Engineer: The target is the FliG C-terminal domain-containing protein from Bdellovibrionota.

Target sequence: MSQKNSENGVYINGKRQVIELLQKMDSADKARLLKNLRTRNPALAKELTESCISFESIWDLDDSCLKTVVSQVQPAILGLALSLVHVKNQRRALSLISREMALKAFDIMQKDLTGNRNECFRAQQKVLELALNLHRNRIIQFY

Starting minibinder sequence: DGRPPTPEETEADEAEFERLIAEAEKILPPETVSVLRNLRDLVGDEDARFAVSLARRVIRKARQQ

Structure prediction before any mutation:
Amino acid sequence: MSQKNSENGVYINGKRQVIELLQKMDSADKARLLKNLRTRNPALAKELTESCISFESIWDLDDSCLKTVVSQVQPAILGLALSLVHVKNQRRALSLISREMALKAFDIMQKDLTGNRNECFRAQQKVLELALNLHRNRIIQFY
Amino acid sequence: DGRPPTPEETEADEAEFERLIAEAEKILPPETVSVLRNLRDLVGDEDARFAVSLARRVIRKARQQ
């Protein structure tokens, strides 16, 4: 049937639109919806979850998962990644690593990096890539 | 929970989804309603409740604004 080609085009575009809708939901609702889907359709739930993960999703991790992520990041990269992040999340992340690592990351954060935002965003991307790899290997669970 | 839905539950979820779409058409932009319909096409009958839950949440959020 020729509908198959038309349905494939609509399916791809429709899936992206659904993902964008999920990304706009608050984290509590997103987590609840994806958890319920995971019990019946784990493959779709995995696909949607991975498509919705952004750097901001890292702050939705529980402390155990967040500790796993930030413990594996070099302190200089962590410092850059945290420089543009809300203070409450900076303090949470730093509280989960060793005092020595936290001081090294904090030293980086004390530099005036307002003119070097791209460097901070690149560091955030590195942290996100690490977190996504941990998620795909089932070491941590987003949402 | 992890149990598959009965045919009656799936039929009820489909009816609720269509009710929610009719509601959405009154308060949401047409492109958003189209996304909700794409949601239904994306999931199978066993996941109709996911479509209902997401549609209901979108409508609730819009009414709070």
């Amino acid at each position: 049937m020729s509908q198959k080609n038309s349905e494939n085009g609509v399916y791809i575009n429709g899936k992206r639109q659904v993902i964008e809708l999920l990304q706009k939901m608050d984290s509590a609702d997103k987590a609840r919806l994806l958890k319920n889907l995971r019990t019946r359709n784990p493959a779709l739930a995995k696909e949607l979850t991975e498509s919705c993960i952004s750097f901001e999703s890292i702050w939705d991790l529980d402390d155990s998962c967040l500790k796993t992520v930030v413990s594996q990041v070099q302190p200089a990269i962590l410092g850059l990644a945290l420089s543009l992040v809300h203070v409450k999340n900076q303090r949470r992340a730093l509280s989960l690593i060793s005092r020595e690592m936290a001081l090294k990351a904090f030293d980086i954060m004390q530099k005036d990096l307002t003119g070097n935002r791209n460097e901070c965003f690149r560091a955030q991307q590195k942290v996100l890539e690490l977190a996504l790899n941990l998620h795909r290997n089932r070491i941590i669970q987003f949402y | 929970d992890g149990r598959p839905p009965t045919p009656e539950e799936t039929e009820a979820d489909e009816a609720e989804f269509e009710r929610l779409i009719a509601e959405a058409e009154k308060i949401l932009p047409p492109e958003t309603v189209s996304v909700l319909r794409n949601l239904r096409d994306l999931v199978g009958d066993e996941d109709a409740r996911f479509a209902v839950s997401l549609a209901r949440r979108v409508i609730r959020k819009a009414r709070q604004q």

Analyst: All structures and binding outcomes here are computed predictions, not measurements.

Engineer: Binder Val58, in helix 3, rests against target Leu21. Should I expect V58I to leave binding intact, or change it?

Analyst: Change it, for the worse, according to the prediction. No reliable bound arrangement emerges, so there are no new contacts to read. The site may lack room for isoleucine's extra carbon. Val58 stays.

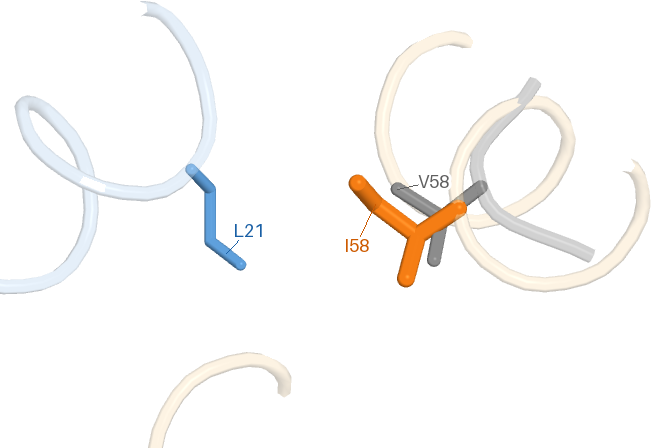
V58I beside target Leu21, with the old side chain gray, the new one orange and target residues blue. Each close-up shows one of several predicted models, with close polar atoms joined by dashes; the description keeps to bonds found in a majority of the models.

Engineer: Binder Leu36, in helix 2, only grazes target Leu21. How would binding shift with L36F?

Analyst: It would probably not shift. The ring settles against Leu21, but binder Pro5 loses contact with target Arg40, and binder Leu42 with target Val18. These changes may cancel out, and the candidate is set aside.

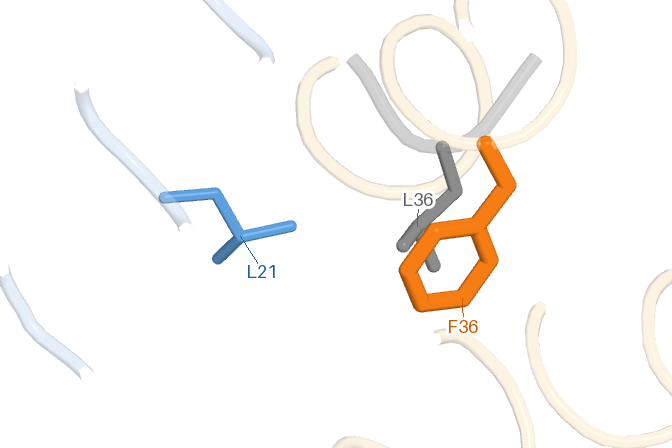
L36F beside target Leu21.

Engineer: Binder Val43 in helix 2 brushes target Leu44, while binder loop residue Asp47 lies against target Leu37 and Asn41, hydrogen bonding to the latter. Say we introduce V43I and D47T. Gain, loss, or no real change?

Analyst: A large predicted loss, with no dependable model of the complex. Threonine may disrupt the aspartate's polar contacts, or isoleucine may crowd its surroundings. Their effects cannot be separated, and neither is kept.

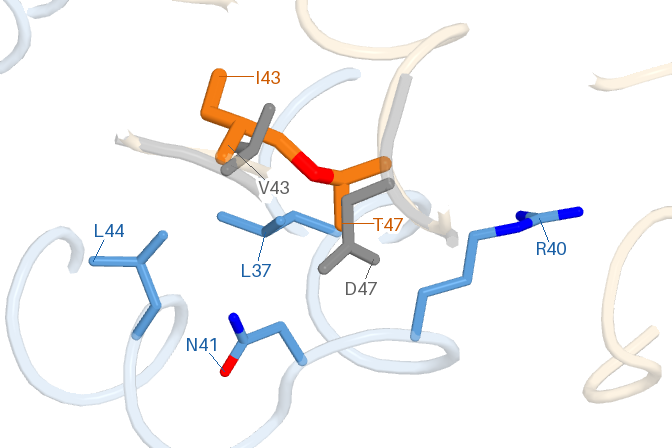
V43I and D47T with target Leu37, Arg40, Asn41 and Leu44.

Engineer: Binder Phe50, in helix 3, sits among target Leu33, Leu37 and Leu48. Does F50V give better affinity than the best design so far has?

Analyst: No, poorer predicted affinity. The binder's placement becomes uncertain, but valine is plausibly too short to fill the nonpolar space between those leucines. Phe50 stays.

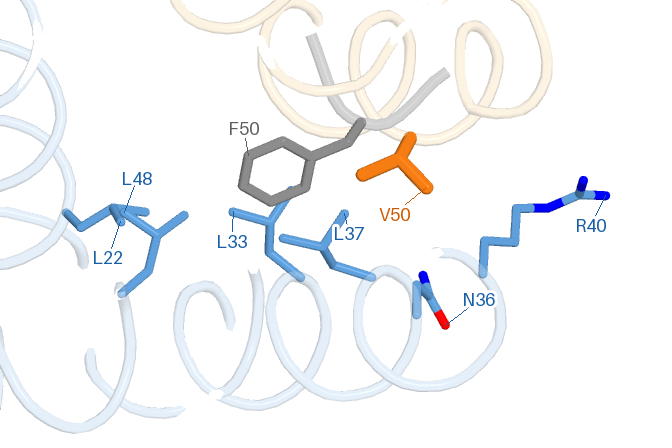
F50V with target residues including Leu33, Leu37 and Leu48.

Engineer: Binder Arg57, in helix 3, lies against target Met25 and Asp29 and forms salt bridges with Asp26 and Asp29, close to the target's Arg32. How does the R57I candidate bind by comparison?

Analyst: It is predicted to bind far more tightly and becomes the best design so far. Isoleucine keeps the Met25 and Asp29 contacts and reaches target Leu33. Binder Lys61 now pairs with Asp26, while binder Pro5 leaves target Arg40. Nonpolar packing and relief from repulsion by Arg32 probably outweigh the lost salt bridges.

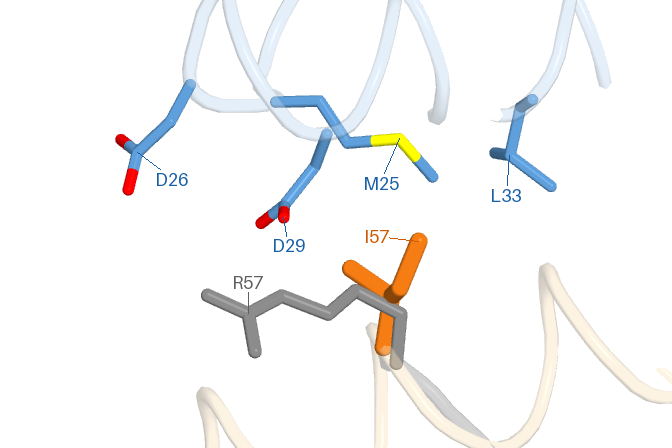
R57I with target Met25, Asp26, Asp29 and Leu33.

Engineer: Asp1, in the binder's opening loop, hardly meets target Thr39 and Arg40. What does D1N do to the interaction?

Analyst: Nothing notable; the modelled interaction holds. Asparagine is just as peripheral, which suggests this charge matters little. Asp1 remains.

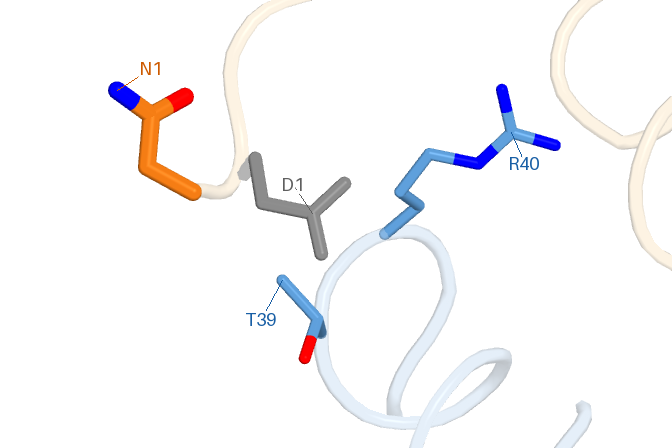
D1N with target Thr39 and Arg40.

Engineer: Binder loop residue Glu46 skims target Arg40, and binder Ile57 contacts target Met25, Asp29 and Leu33. Should I expect E46Q with I57Q to leave binding intact?

Analyst: Expect a change, much for the worse. Gln46 still skims Arg40 and Gln57 keeps Met25 and Asp29, but binder positions 57 and 54 both lose Leu33. Binder Pro5 meets Arg40 and binder Ser53 meets Leu33 without making up the difference. Added polarity at 57 is a plausible cause, though the lost charge at 46 may contribute. Both are dropped.

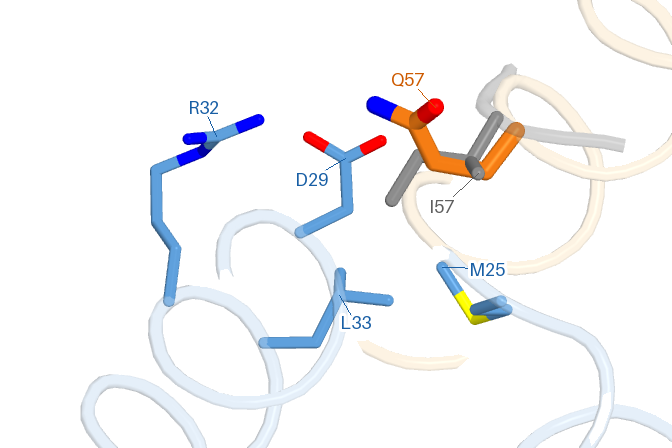
I57Q with target Met25, Asp29, Arg32 and Leu33.

Engineer: Binder Leu36 still makes only glancing contact with target Leu21. How would binding shift with L36F now that Ile57 is present?

Analyst: It would probably strengthen, and L36F is carried forward. The contacts do not explain why: the ring only grazes Leu21, and binder Leu42 loses target Val18. Since the same replacement is neutral alongside Arg57, its value seems to depend on the rest of the binder.

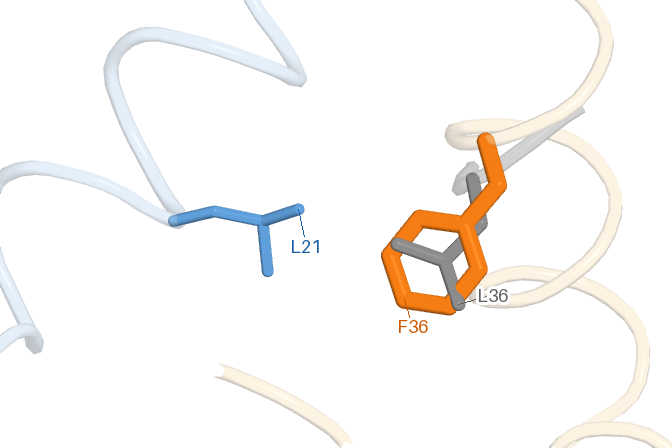
L36F with target Leu21.

Engineer: In this design, binder Ile57 rests on target Met25 and Asp29. With I57N, is it gain, loss, or no real change?

Analyst: A large computed loss, so Ile57 stays. Asparagine touches both residues and even hydrogen bonds to Asp29. A polar group must shed water to enter an interface, and the bond may not repay that cost. The arginine and glutamine results also fit a nonpolar preference here.

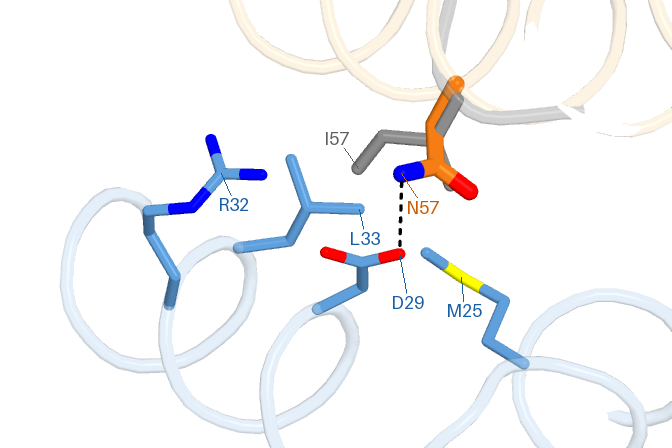
I57N with target Met25, Asp29, Arg32 and Leu33.

Engineer: Binder Asn38, in helix 2, now lightly touches target Gln17. Does N38V improve affinity?

Analyst: No, predicted affinity is about equal. Valine sits against target Gly14, while binder Val35 gains target Val18 and binder Leu54 gains target Met25. The extra contacts bring no clear benefit, so the position seems tolerant. Asn38 is retained.

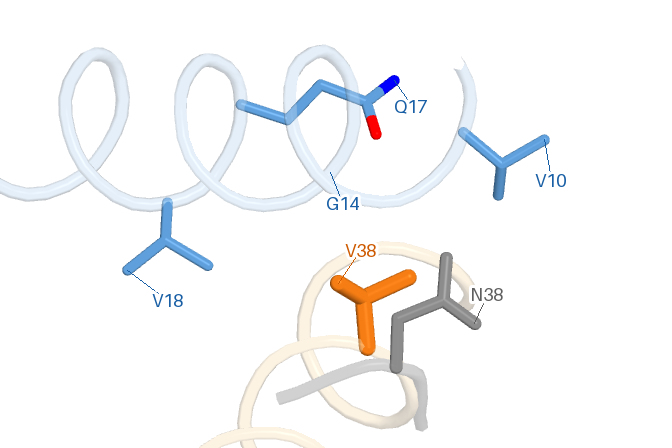
N38V with target Val10, Gly14, Gln17 and Val18.

Engineer: Binder Ser53, in helix 3, just reaches target Leu33. How does S53Q compare with the best design so far?

Analyst: It is expected to bind about as well. Glutamine only brushes target Leu33 and Asn36, probably too lightly to matter, and this candidate is not adopted.

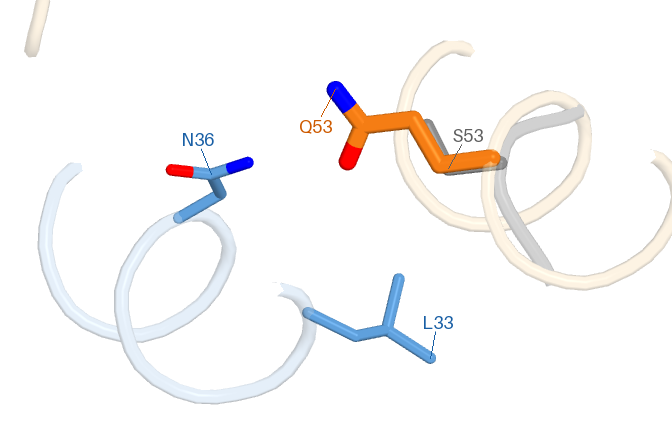
S53Q with target Leu33 and Asn36.

Engineer: Binder Leu39, in helix 2, presses against target Val18. What does L39Y do to the interaction?

Analyst: It greatly loosens the predicted interaction. Tyrosine still meets Val18, and binder Leu54 joins it there, so the contacts offer no clear cause. Its bulk or its hydroxyl may suit this nonpolar patch poorly. The replacement is discarded.

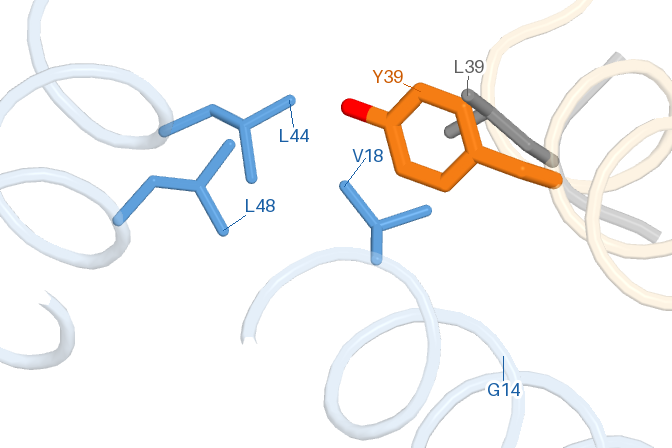
L39Y with target Gly14, Val18, Leu44 and Leu48.

Engineer: Binder Asp47 now forms a salt bridge with target Arg40, and both touches and hydrogen bonds to target Asn41. Should I expect D47S to leave binding intact, or change it?

Analyst: Expect it to become far weaker. Serine scarcely reaches target Leu37, Arg40 and Asn41, although binder Leu54 gains target Met25. The loop probably needs aspartate's charge and reach, which also fits the earlier candidate containing threonine. Asp47 stays.

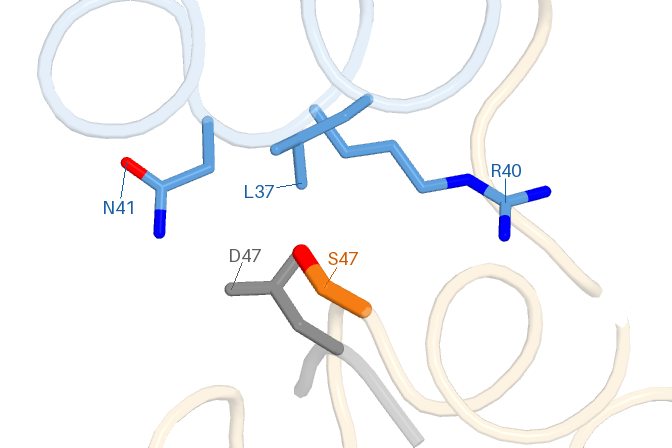
D47S with target Leu37, Arg40 and Asn41.

Engineer: Binder Leu39 contacts target Val18, and binder Ser53 grazes target Leu33. How would binding shift with L39F and S53Q together?

Analyst: It would probably strengthen, and both are carried forward. Phe39 keeps Val18, while Gln53 lies against Leu33 and hydrogen bonds to target Asn36. Binder Val35 gains Val18, binder Asn38 gains target Gly14, and a backbone hydrogen bond to target Arg40 passes from binder Arg3 to Gly2. Binder Asp47 loses its hydrogen bond to target Asn41, and binder Phe50 leaves Leu33.

S53Q alone is neutral, but L39F never appears alone, so the gain may come from phenylalanine or from the pairing. A ring evidently can fit at 39, which hints that tyrosine's trouble is its hydroxyl.

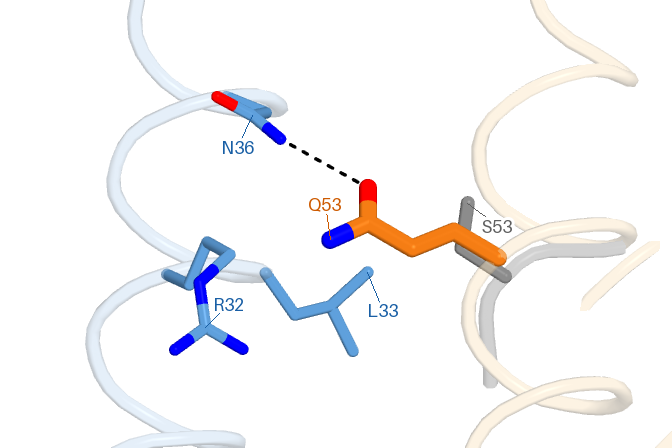
S53Q with target Arg32, Leu33 and Asn36.

Engineer: Binder loop residue Arg3 skims target Arg40, and binder Phe36 now rests on target Leu21. Say we introduce R3K and F36Y. Gain, loss, or no real change?

Analyst: A predicted loss. Lys3 and Tyr36 make the same contacts as their predecessors, leaving the cause unclear. A hydroxyl near Leu21 could be unfavorable, but an effect of lysine cannot be excluded. Neither is kept.

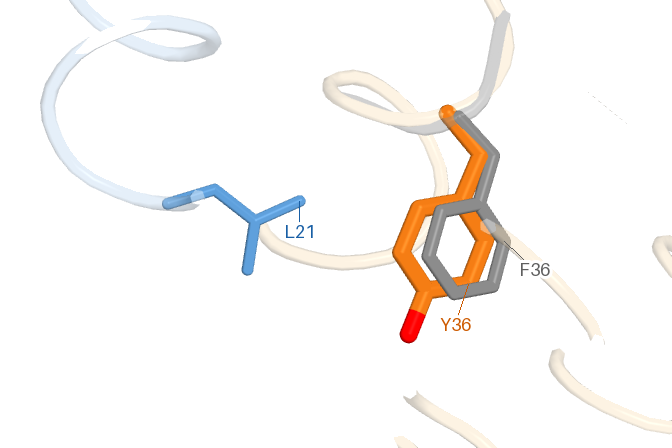
F36Y beside target Leu21.

Engineer: Binder Phe50 now lies against target Asn36, Leu37 and Arg40. Does F50Y give better affinity?

Analyst: No, about equal computed affinity. Tyrosine keeps those contacts, though binder Gly2 loses its backbone bond to Arg40. The similar ring probably fills the same space, with polar neighbors accommodating the hydroxyl. Phe50 remains.

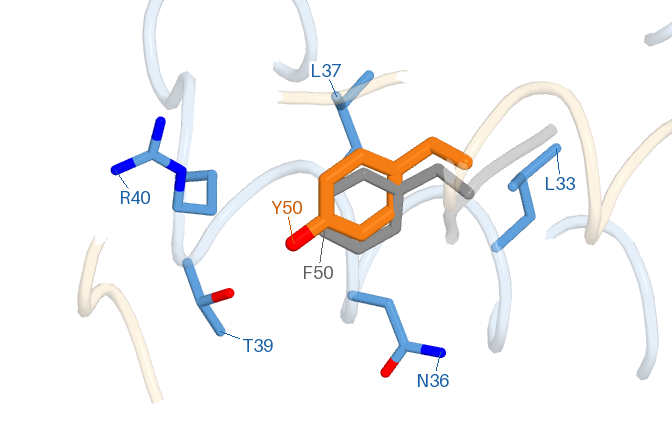
F50Y with target Leu33, Asn36, Leu37, Thr39 and Arg40.

Engineer: Binder loop residue Pro5 brushes target Arg40, and binder Phe50 has those same neighbors. What do P5K and F50W do together?

Analyst: They sharply loosen the modelled interaction. Lys5 finds no lasting partner. Trp50 contacts target Val18, Leu33, Asn36 and Leu37 and hydrogen bonds to the Leu33 backbone, but leaves Arg40. Binder Gly2, Val35 and Asn38 lose their respective contacts with target Arg40, Val18 and Gly14. The larger ring may push the binder out of position, though losing proline could also unsettle the loop. Both are dropped.

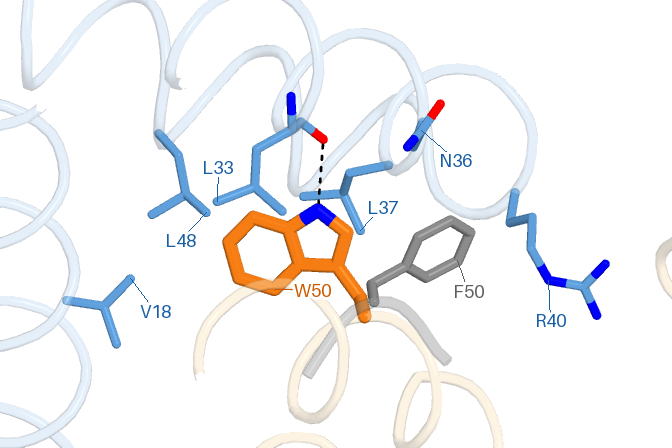
F50W with target Val18, Leu33, Asn36, Leu37, Arg40 and Leu48.

Engineer: Which design is best overall?

Analyst: The one carrying L36F, L39F, S53Q and R57I. It is predicted to bind far better than the start, and its interface is modelled with confidence.

Final sequence: DGRPPTPEETEADEAEFERLIAEAEKILPPETVSVFRNFRDLVGDEDARFAVQLARIVIRKARQQ

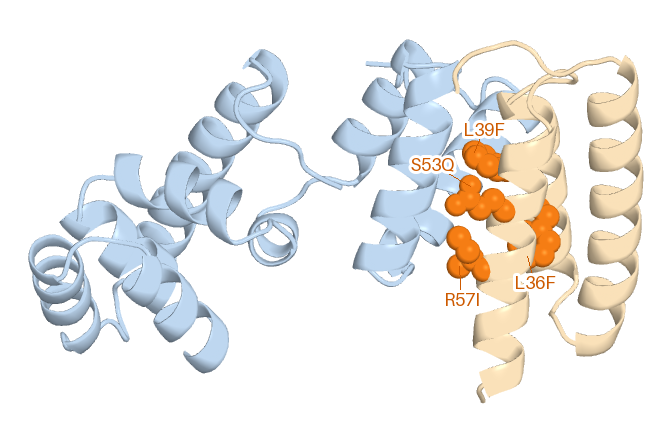
The whole final complex, with the target pale blue, the binder pale orange and side chains that differ from the start as orange spheres.

Engineer: What does this target want from a binder?

Analyst: The predictions favor a closely fitted nonpolar face built from helices 2 and 3. Binder Val35, Phe36 and Phe39 cover the patch around target Val18 and Leu21, with binder Leu42 against target Tyr11 and Leu44. Binder Leu54, Ile57 and Val58 extend that face over target Leu21, Met25 and Leu33. The clearest preference is for nonpolar isoleucine at 57, despite the nearby target aspartates. Position 50 favors phenylalanine or tyrosine against target Asn36, Leu37 and Arg40.

Polar contacts border that face. Binder Asp47, paired with target Arg40, has the strongest support. Binder Glu46 and the Gly2 backbone also engage Arg40, binder Gln53 bonds to target Asn36, and binder Arg60 pairs with target Asp29, though the separate worth of these contacts is unestablished. Binder positions 1 and 38 tolerate the replacements tried.

The predictions disfavor arginine or asparagine at binder position 57, serine at 47, tyrosine at 39, valine at 50 and isoleucine at 58. Glutamine at 57, threonine at 47, tyrosine at 36 and tryptophan at 50 are also suspect, but each appears only alongside another replacement.